Client: The target is an archaeal ACT domain-containing protein, with this sequence: MKTVTIVTEDRVGLLADVSGILGDNRINISSISAEAHGKTSVLNIVTDNPAKAKAVLKKAGYDVSDFEMVVVRLKNKAGELARFTRELAENGVDIRNAYQFPADRGEAVFGFETSNVPKAKKVVASFS

The starting design is a 65-residue minibinder: GGPFTVKVKEEDYDEAVLKKEVKRMVKAYKQGEGPIVVQSDFKDIKKNNDVIARLFEEAEEELAQ

Structure prediction before any mutation:
């Protein structure tokens, strides 16, 4: 089982459309998480056939990544992102794609695509 | 299709080019309200993560104008 990720415009019916495409192609979904940030939606999809899932979703017009996204909410304070990303690096966590989403005043919301999701989640949980 | 992405390639790393790309990304972000997106492919994890953080800091400076 591996995760594929879609980052796309949020819209009504997005999850149903993506799930429908995968179901039509007989691809099992072990889990799916969807998170909306402003006008953008991030879907993390765990599947038993990531290569086929990526291919069919790309054909349908979606931008698809082989990496699961980990979301972190940081204080909107100078140097907080640099401190967080250095802690990721110290724990051997690479960043393949990084996203900054619109967020409430005083907060900054980031998404990170990485090959080491368990370690990234531990860093997020311990980050203060 | 997605929001405008600044792509950093280790082979072609050029700070002046990347600063211009950040300005274009911020302009598109203000018009589309999508996320600011940075992609980087440095093999050294510390350098890769530092480059990403630096580009987001530059984007925040552009947004503050």
């Amino acid at each position: 089982m591996k995760t594929v990720t879609i980052v796309t415009e949020d819209r009504v019916g997005l999850l149903a459309d993506v799930s429908g495409i995968l179901g039509d192609n007989r691809i099992n979904i072990s889990s799916i998480s969807a998170e909306a940030h402003g006008k953008t939606s991030v879907l993390n999809i765990v599947t038993d056939n990531p290569a086929k899932a990526k291919a069919v979703l790309k054909k349908a017009g979606y931008d698809v990544s082989d990496f699961e996204m980990v979301v972190v909410r940081l204080k909107n304070k100078a140097g907080e992102l640099a401190r967080f990303t250095r802690e990721l690096a110290e724990n051997g966590v690479d960043i393949r794609n990084a996203y900054q989403f619109p967020a409430d005043r005083g907060e900054a919301v980031f998404g990170f695509e990485t090959s080491n999701v368990p370690k990234a989640k531990k860093v997020v949980a311990s980050f203060s | 299709g997605g929001p405008f992405t600044v792509k950093v390639k280790e082979e072609d790393y050029d700070e002046a080019v990347l600063k211009k790309e950040v300005k274009r990304m911020v302009k598109a972000y203000k018009q589309g309200e999508g996320p600011i997106v940075v992609q980087s492919d440095f093999k050294d994890i510390k350098k890769n993560n530092d480059v990403i953080a630096r580009l987001f800091e530059e984007a925040e400076e552009e947004l503050a104008q």

Where does it sit?

Consultant: All structures and binding effects here are computed, not measured. The binder's second strand pairs with the target strand running from R96 to F101, while its second helix lies against the target helix bearing L81, A82, T85, R86 and A89, and the loop that follows. We compare each candidate with the best design so far, the reference.

Client: Is a candidate with G34S, S40V and E60D predicted to gain or lose affinity?

Consultant: It loses a great deal. In the reference, binder E60 hydrogen-bonds to target Q100, while G34 and S40 only graze the target. A shorter aspartate might not reach Q100, but the candidate has no reliable placement to check.

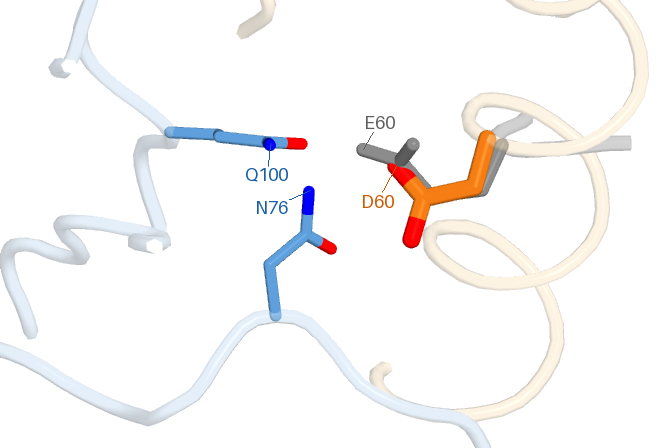
E60D near target N76 and Q100, with the old side chain gray, the new one orange and target residues blue. Only one of the repeated predictions is pictured each time, with dashes for its possible hydrogen bonds; the description keeps to bonds found in a majority of the models.

Client: Weaker or stronger in the model: I36F, I45W and N48V?

Consultant: Much weaker, with no dependable pose. Binder I36 pairs with target Q100, I45 rests on target A89, G92 and D94, and N48 hydrogen-bonds to the target's I95 backbone. Tryptophan may crowd that surface, and valine has no polar side chain to offer.

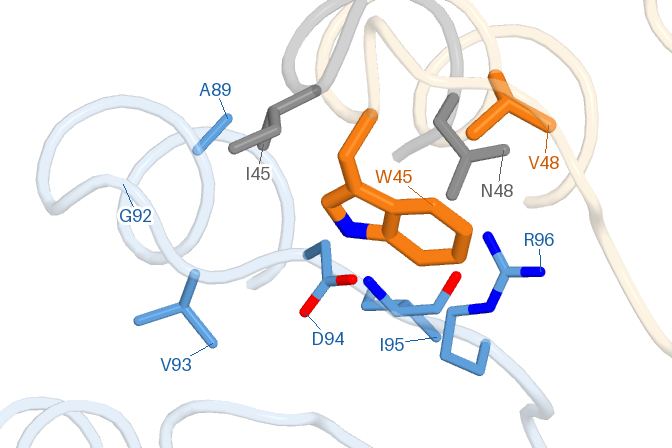
I45W and N48V laid onto the reference pose, near target A89, G92, D94 and I95.

Client: Should S40D, D50F and A53G be expected to keep, gain or lose binding?

Consultant: Likely to lose heavily, and no convincing complex emerges. Phenylalanine cannot make binder D50's salt bridge with target R86. Glycine removes the methyl that binder A53 sets against target L81, A82 and T85, and tends to loosen helices.

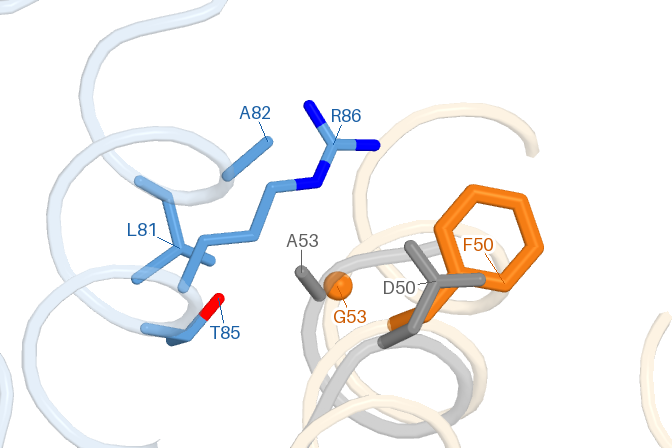
A53G and D50F laid onto the reference pose, beside target L81, A82, T85 and R86.

Client: After V26A, Y29K and K46E, does predicted binding go down?

Consultant: No, it goes up, and all three carry into the new reference. In the binder's first helix, Y29 leaned on target P102, whereas K29 hydrogen-bonds to target Q100. Position 26 stays off the interface, and position 46 eases away from target A89. Binder E60 loses its Q100 bond, but N48 gains one to target D94, and E57 gains bonds to the target backbone at G79 and L81. The added polar contacts may explain the gain, though no single mutation can take credit.

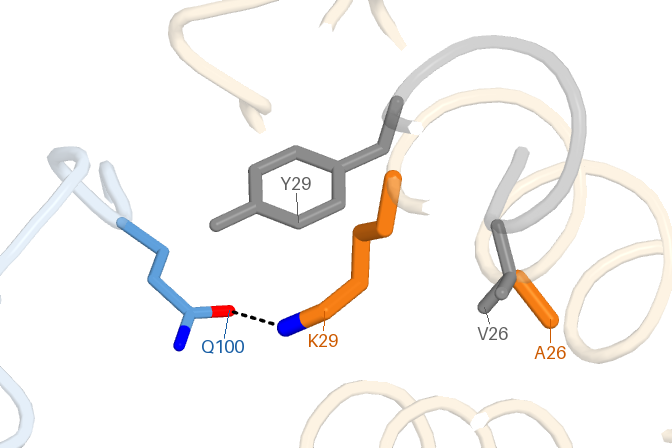
Y29K and V26A with target Q100, the old binder laid onto the new pose.

Client: Do G34S and Q39K raise or lower computed affinity?

Consultant: They raise it greatly, and both join the reference. Binder S34 rests on target P102, where glycine had no steady contact, and neighbouring P35 picks up target Y99. Binder K39 stays against target N97 but gives up glutamine's hydrogen bond. A better-seated loop could be responsible. G34S also appeared in the first candidate, so its company seems to matter.

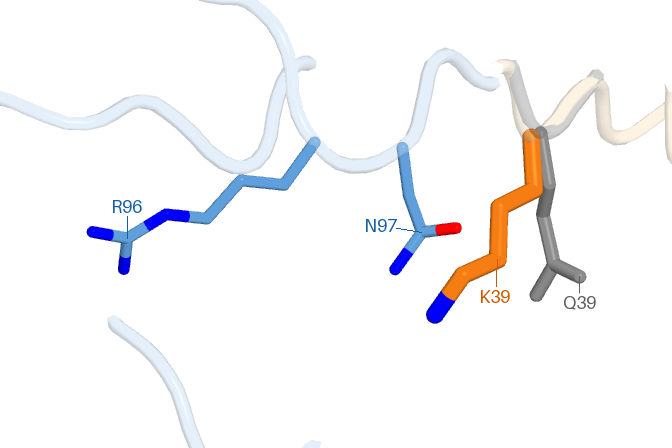
Q39K beside target R96 and N97.

Client: Weaker or stronger, as predicted: D50W, I52K and A53P?

Consultant: Far weaker, without a trustworthy pose. All three alter the binder's second helix, removing the acid facing target R86, putting a charge against hydrophobic target I95, and introducing a helix-breaking proline opposite target A82. Any of these could hurt.

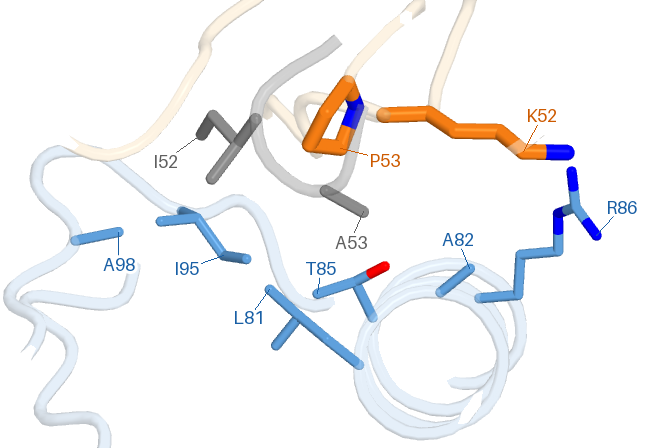
A53P and I52K laid onto the reference pose, near target L81, A82, T85 and I95.

Client: Are P3V, I45L and N49R expected to preserve binding?

Consultant: No, a large loss is likely, and the placement is uncertain. Binder P3 only brushes target D63, and I45L is chemically mild. Binder N49, however, hydrogen-bonds to the target backbone at T85, V93 and I95, an arrangement that a long arginine probably cannot reproduce.

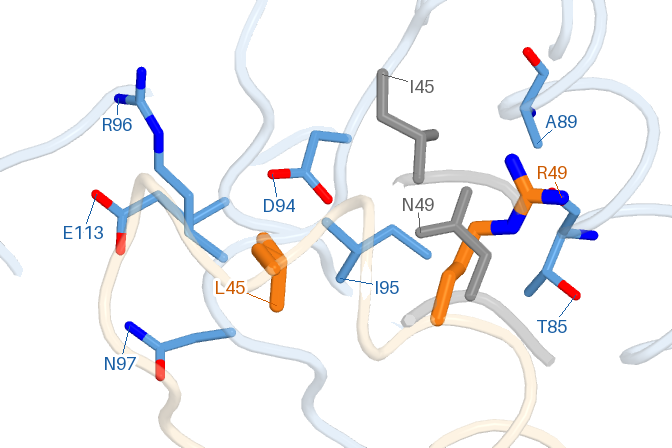
N49R and I45L laid onto the reference pose, near target T85, A89, D94 and I95.

Client: Does modelled binding fall with S34R, K39R and E57A?

Consultant: Yes, sharply. Binder R39 adds a hydrogen bond to target N97, but R34 leaves target P102, and A57 loses glutamate's bonds to the target backbone at G79, L81 and A82. A carboxylate suits the exposed amides at the start of a helix, so that loss plausibly matters.

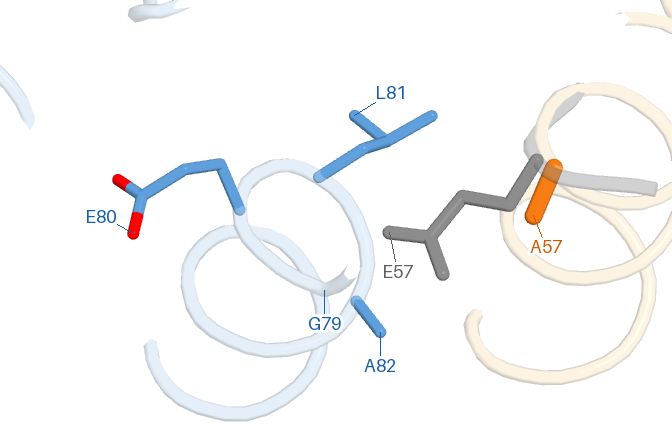
E57A opposite target G79, E80, L81 and A82.

Client: What happens to predicted affinity with S40L and E57M?

Consultant: It drops a long way. Binder position 40 grazes target I95 and R96 as before. Binder M57 touches target A82 but makes none of glutamate's backbone bonds, and binder N48 loses its bond to target D94. Length without a carboxylate seems insufficient at 57.

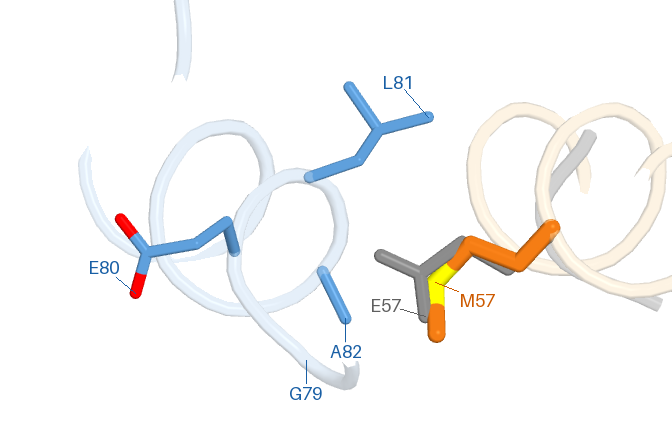
E57M opposite target G79, E80, L81 and A82.

Client: Stronger or weaker in the prediction: K29Q and N49W?

Consultant: Weaker. Binder Q29 keeps the bond to target Q100. Binder W49 reaches further, to target L88 and F112, but of asparagine's backbone bonds only the one to V93 survives, and binder A53 comes off target T85. Extra hydrophobic contact apparently fails to repay those losses.

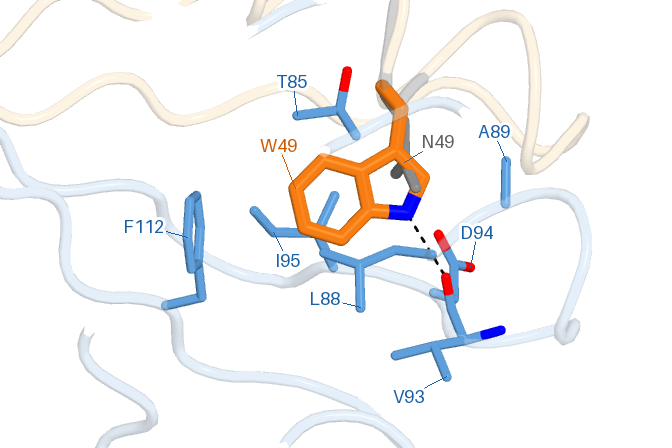
N49W among target T85, L88, A89, V93, I95 and F112.

Client: Would S40V, N48G and N49Y be expected to keep binding?

Consultant: They likely lose much of it, and yield no credible pose. Both binder asparagines go: N48, which bonds to target D94 and I95, and N49, tucked against target T85, A89 and I95. A tyrosine ring may fit the latter spot poorly.

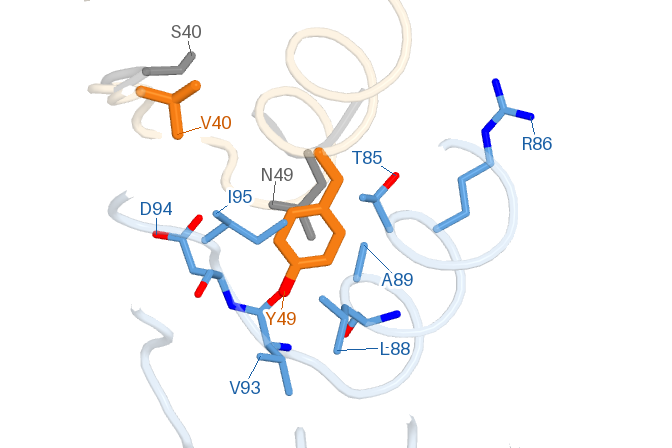
N49Y and S40V laid onto the reference pose, near target T85, A89, V93 and I95.

Client: After P3L, V38W and D50Y, is computed binding lower?

Consultant: Yes, much lower. Binder V38 pairs its backbone with target A98, whereas W38 merely skims target R96 and N97. Binder Y50 loses the salt bridge to target R86, and contacts of binder S34, P35 and K39 slip too. The bulky tryptophan may be prying the strands apart.

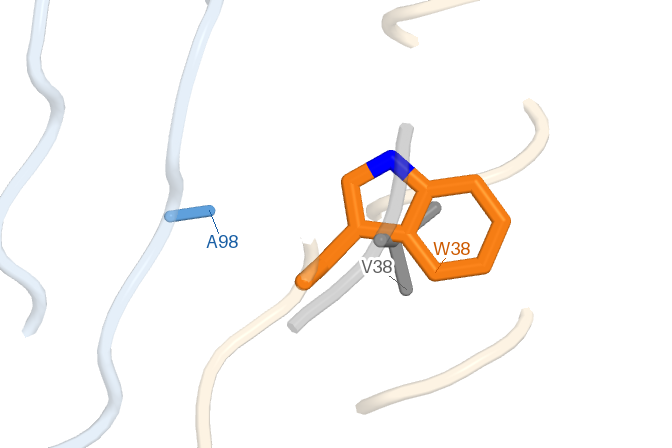
V38W beside target A98.

Client: Do N48G and E60D gain or lose predicted affinity?

Consultant: Neither, so the reference stays. Binder G48 gives up the bonds to target D94 and I95, while binder S40 gains a backbone bond with target R96, perhaps compensating. Binder position 60 is peripheral with either acid, grazing target N76. N48's side chain therefore looks dispensable here.

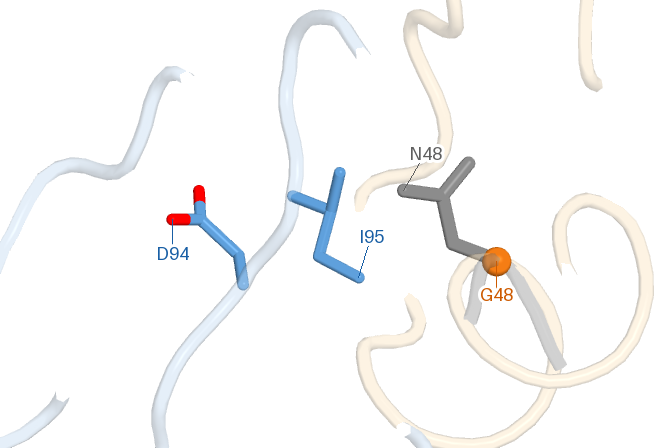
N48G beside target D94 and I95.

Client: Weaker or stronger by computation: K29D, K39L and F56N?

Consultant: Far weaker, with no reliable complex. Binder F56 normally nestles among target L81, A98, Q100 and F110, a largely hydrophobic patch that a small, polar asparagine should suit badly. The lysines facing target Q100 and N97 go too, so the cause is unresolved.

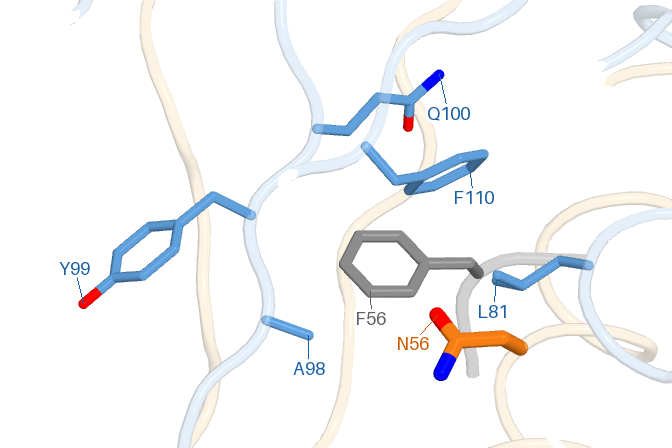
F56N near target L81, A98, Q100 and F110.

Client: Is binding expected to hold with V37F and I45Q?

Consultant: No, it likely falls steeply. Binder F37 keeps target Y99 and adds N97. Binder Q45 bonds to the target's D94 backbone but leaves A89 and G92, where isoleucine sat. Binder N48 and N49 each lose a hydrogen bond, and K39 comes off target N97, suggesting that the new contacts disturb their neighbours.

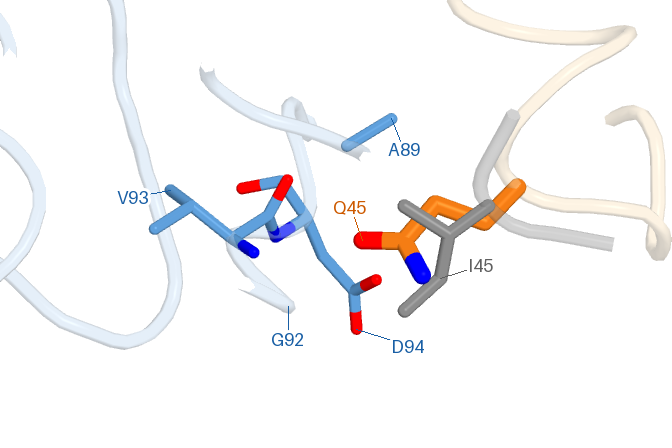
I45Q near target A89, G92, V93 and D94.

Client: Do P35E, I36R and F56L bring predicted binding down?

Consultant: Yes, severely, and the pose is unreliable. Binder P35 lay against the rings of target Y99 and F101, an unpromising place for a charge. Arginine may unsettle the binder strand paired with target Q100, and leucine may underfill the space beside target F110.

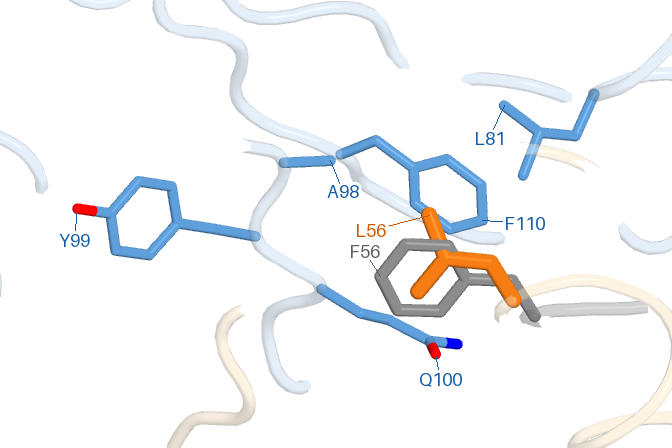
F56L near target L81, A98, Q100 and F110.

Client: Does modelled affinity rise or fall with V38I, N48S and E60M?

Consultant: It falls greatly, with no convincing placement. Binder positions 48 and 60 tolerated change earlier, which casts suspicion on the extra methyl at 38, opposite target A98. These are different replacements, though, and the contacts don't settle it.

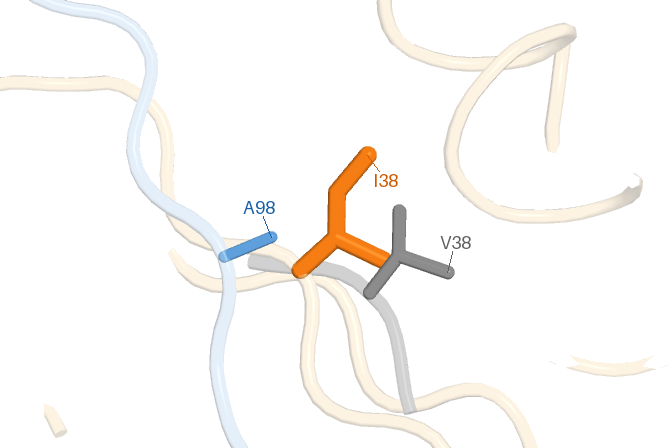
V38I beside target A98.

Client: Predicted weaker or stronger: K29R and P35H?

Consultant: Much weaker. Binder R29 keeps the charge but loses the hydrogen bond to target Q100. Binder H35 retains target F101 and bonds to D63, yet leaves Y99, while binder E57 loses hold of target G79. Shape may matter more than charge or added polarity here.

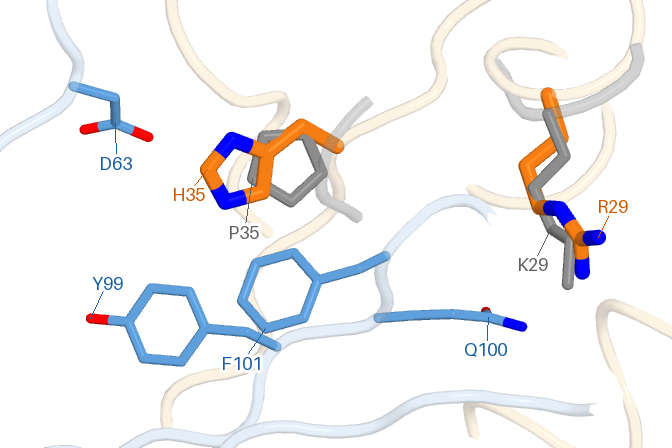
P35H and K29R near target D63, Y99, Q100 and F101.

Client: Are I36W and V37W expected to keep, gain or lose binding?

Consultant: Likely to lose a lot. Binder W37 spreads from target Y99 onto F67, M69 and N97, but W36 loses isoleucine's backbone bond with target Q100. Binder S34 and P35 also leave target P102 and F101. The added bulk seems to cost strand pairing.

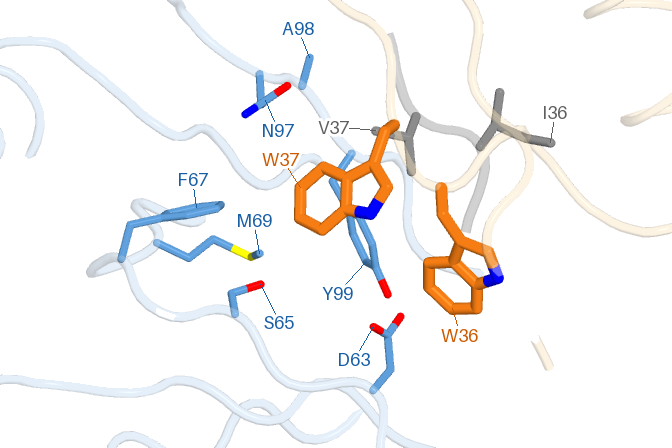
V37W and I36W near target F67, M69, N97, A98 and Y99.

Client: Which design comes out best overall?

Consultant: The one carrying V26A, Y29K, G34S, Q39K and K46E. It is predicted to bind far better than the start, with a confidently modelled interface. Its sequence is: GGPFTVKVKEEDYDEAVLKKEVKRMAKAKKQGESPIVVKSDFKDIEKNNDVIARLFEEAEEELAQ

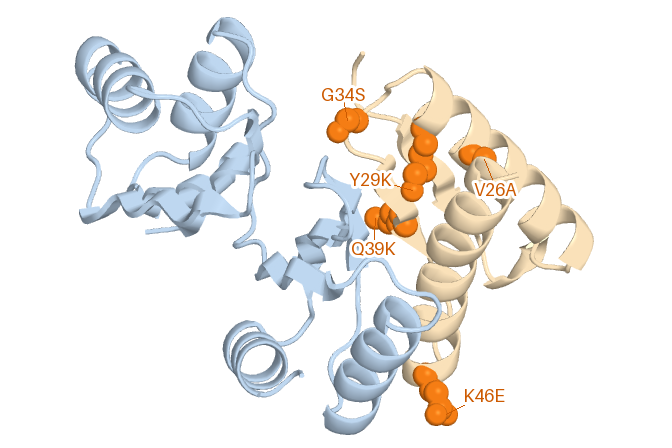
The whole final complex, with the target pale blue, the binder pale orange and side chains that differ from the start as orange spheres.

Client: What does this target want from a binder?

Consultant: The predictions favor a strand of compact hydrophobic residues, binder I36, V37 and V38, lying along target A98 to Q100. Around it, they favor binder S34 and P35 against target P102, Y99 and F101, with K29 reaching target Q100 and K39 on target N97.

On the binder's second helix, they favor hydrophobic I45 and I52 against target A89 and I95, a small A53 facing the target helix, and aromatic F56 beside target L81 and F110. The polar anchors are binder N49 for the target backbone, D50 for target R86, and E57 for the start of the target helix. Binder positions 48 and 60 look more forgiving.

They disfavor large aromatics in the strand, bulk at 49, loss of the acids at 50 and 57, and helix breakers at 53. Since the mutations came in groups, each preference is an inference, but extra contact repeatedly fails to pay when backbone hydrogen bonds are lost.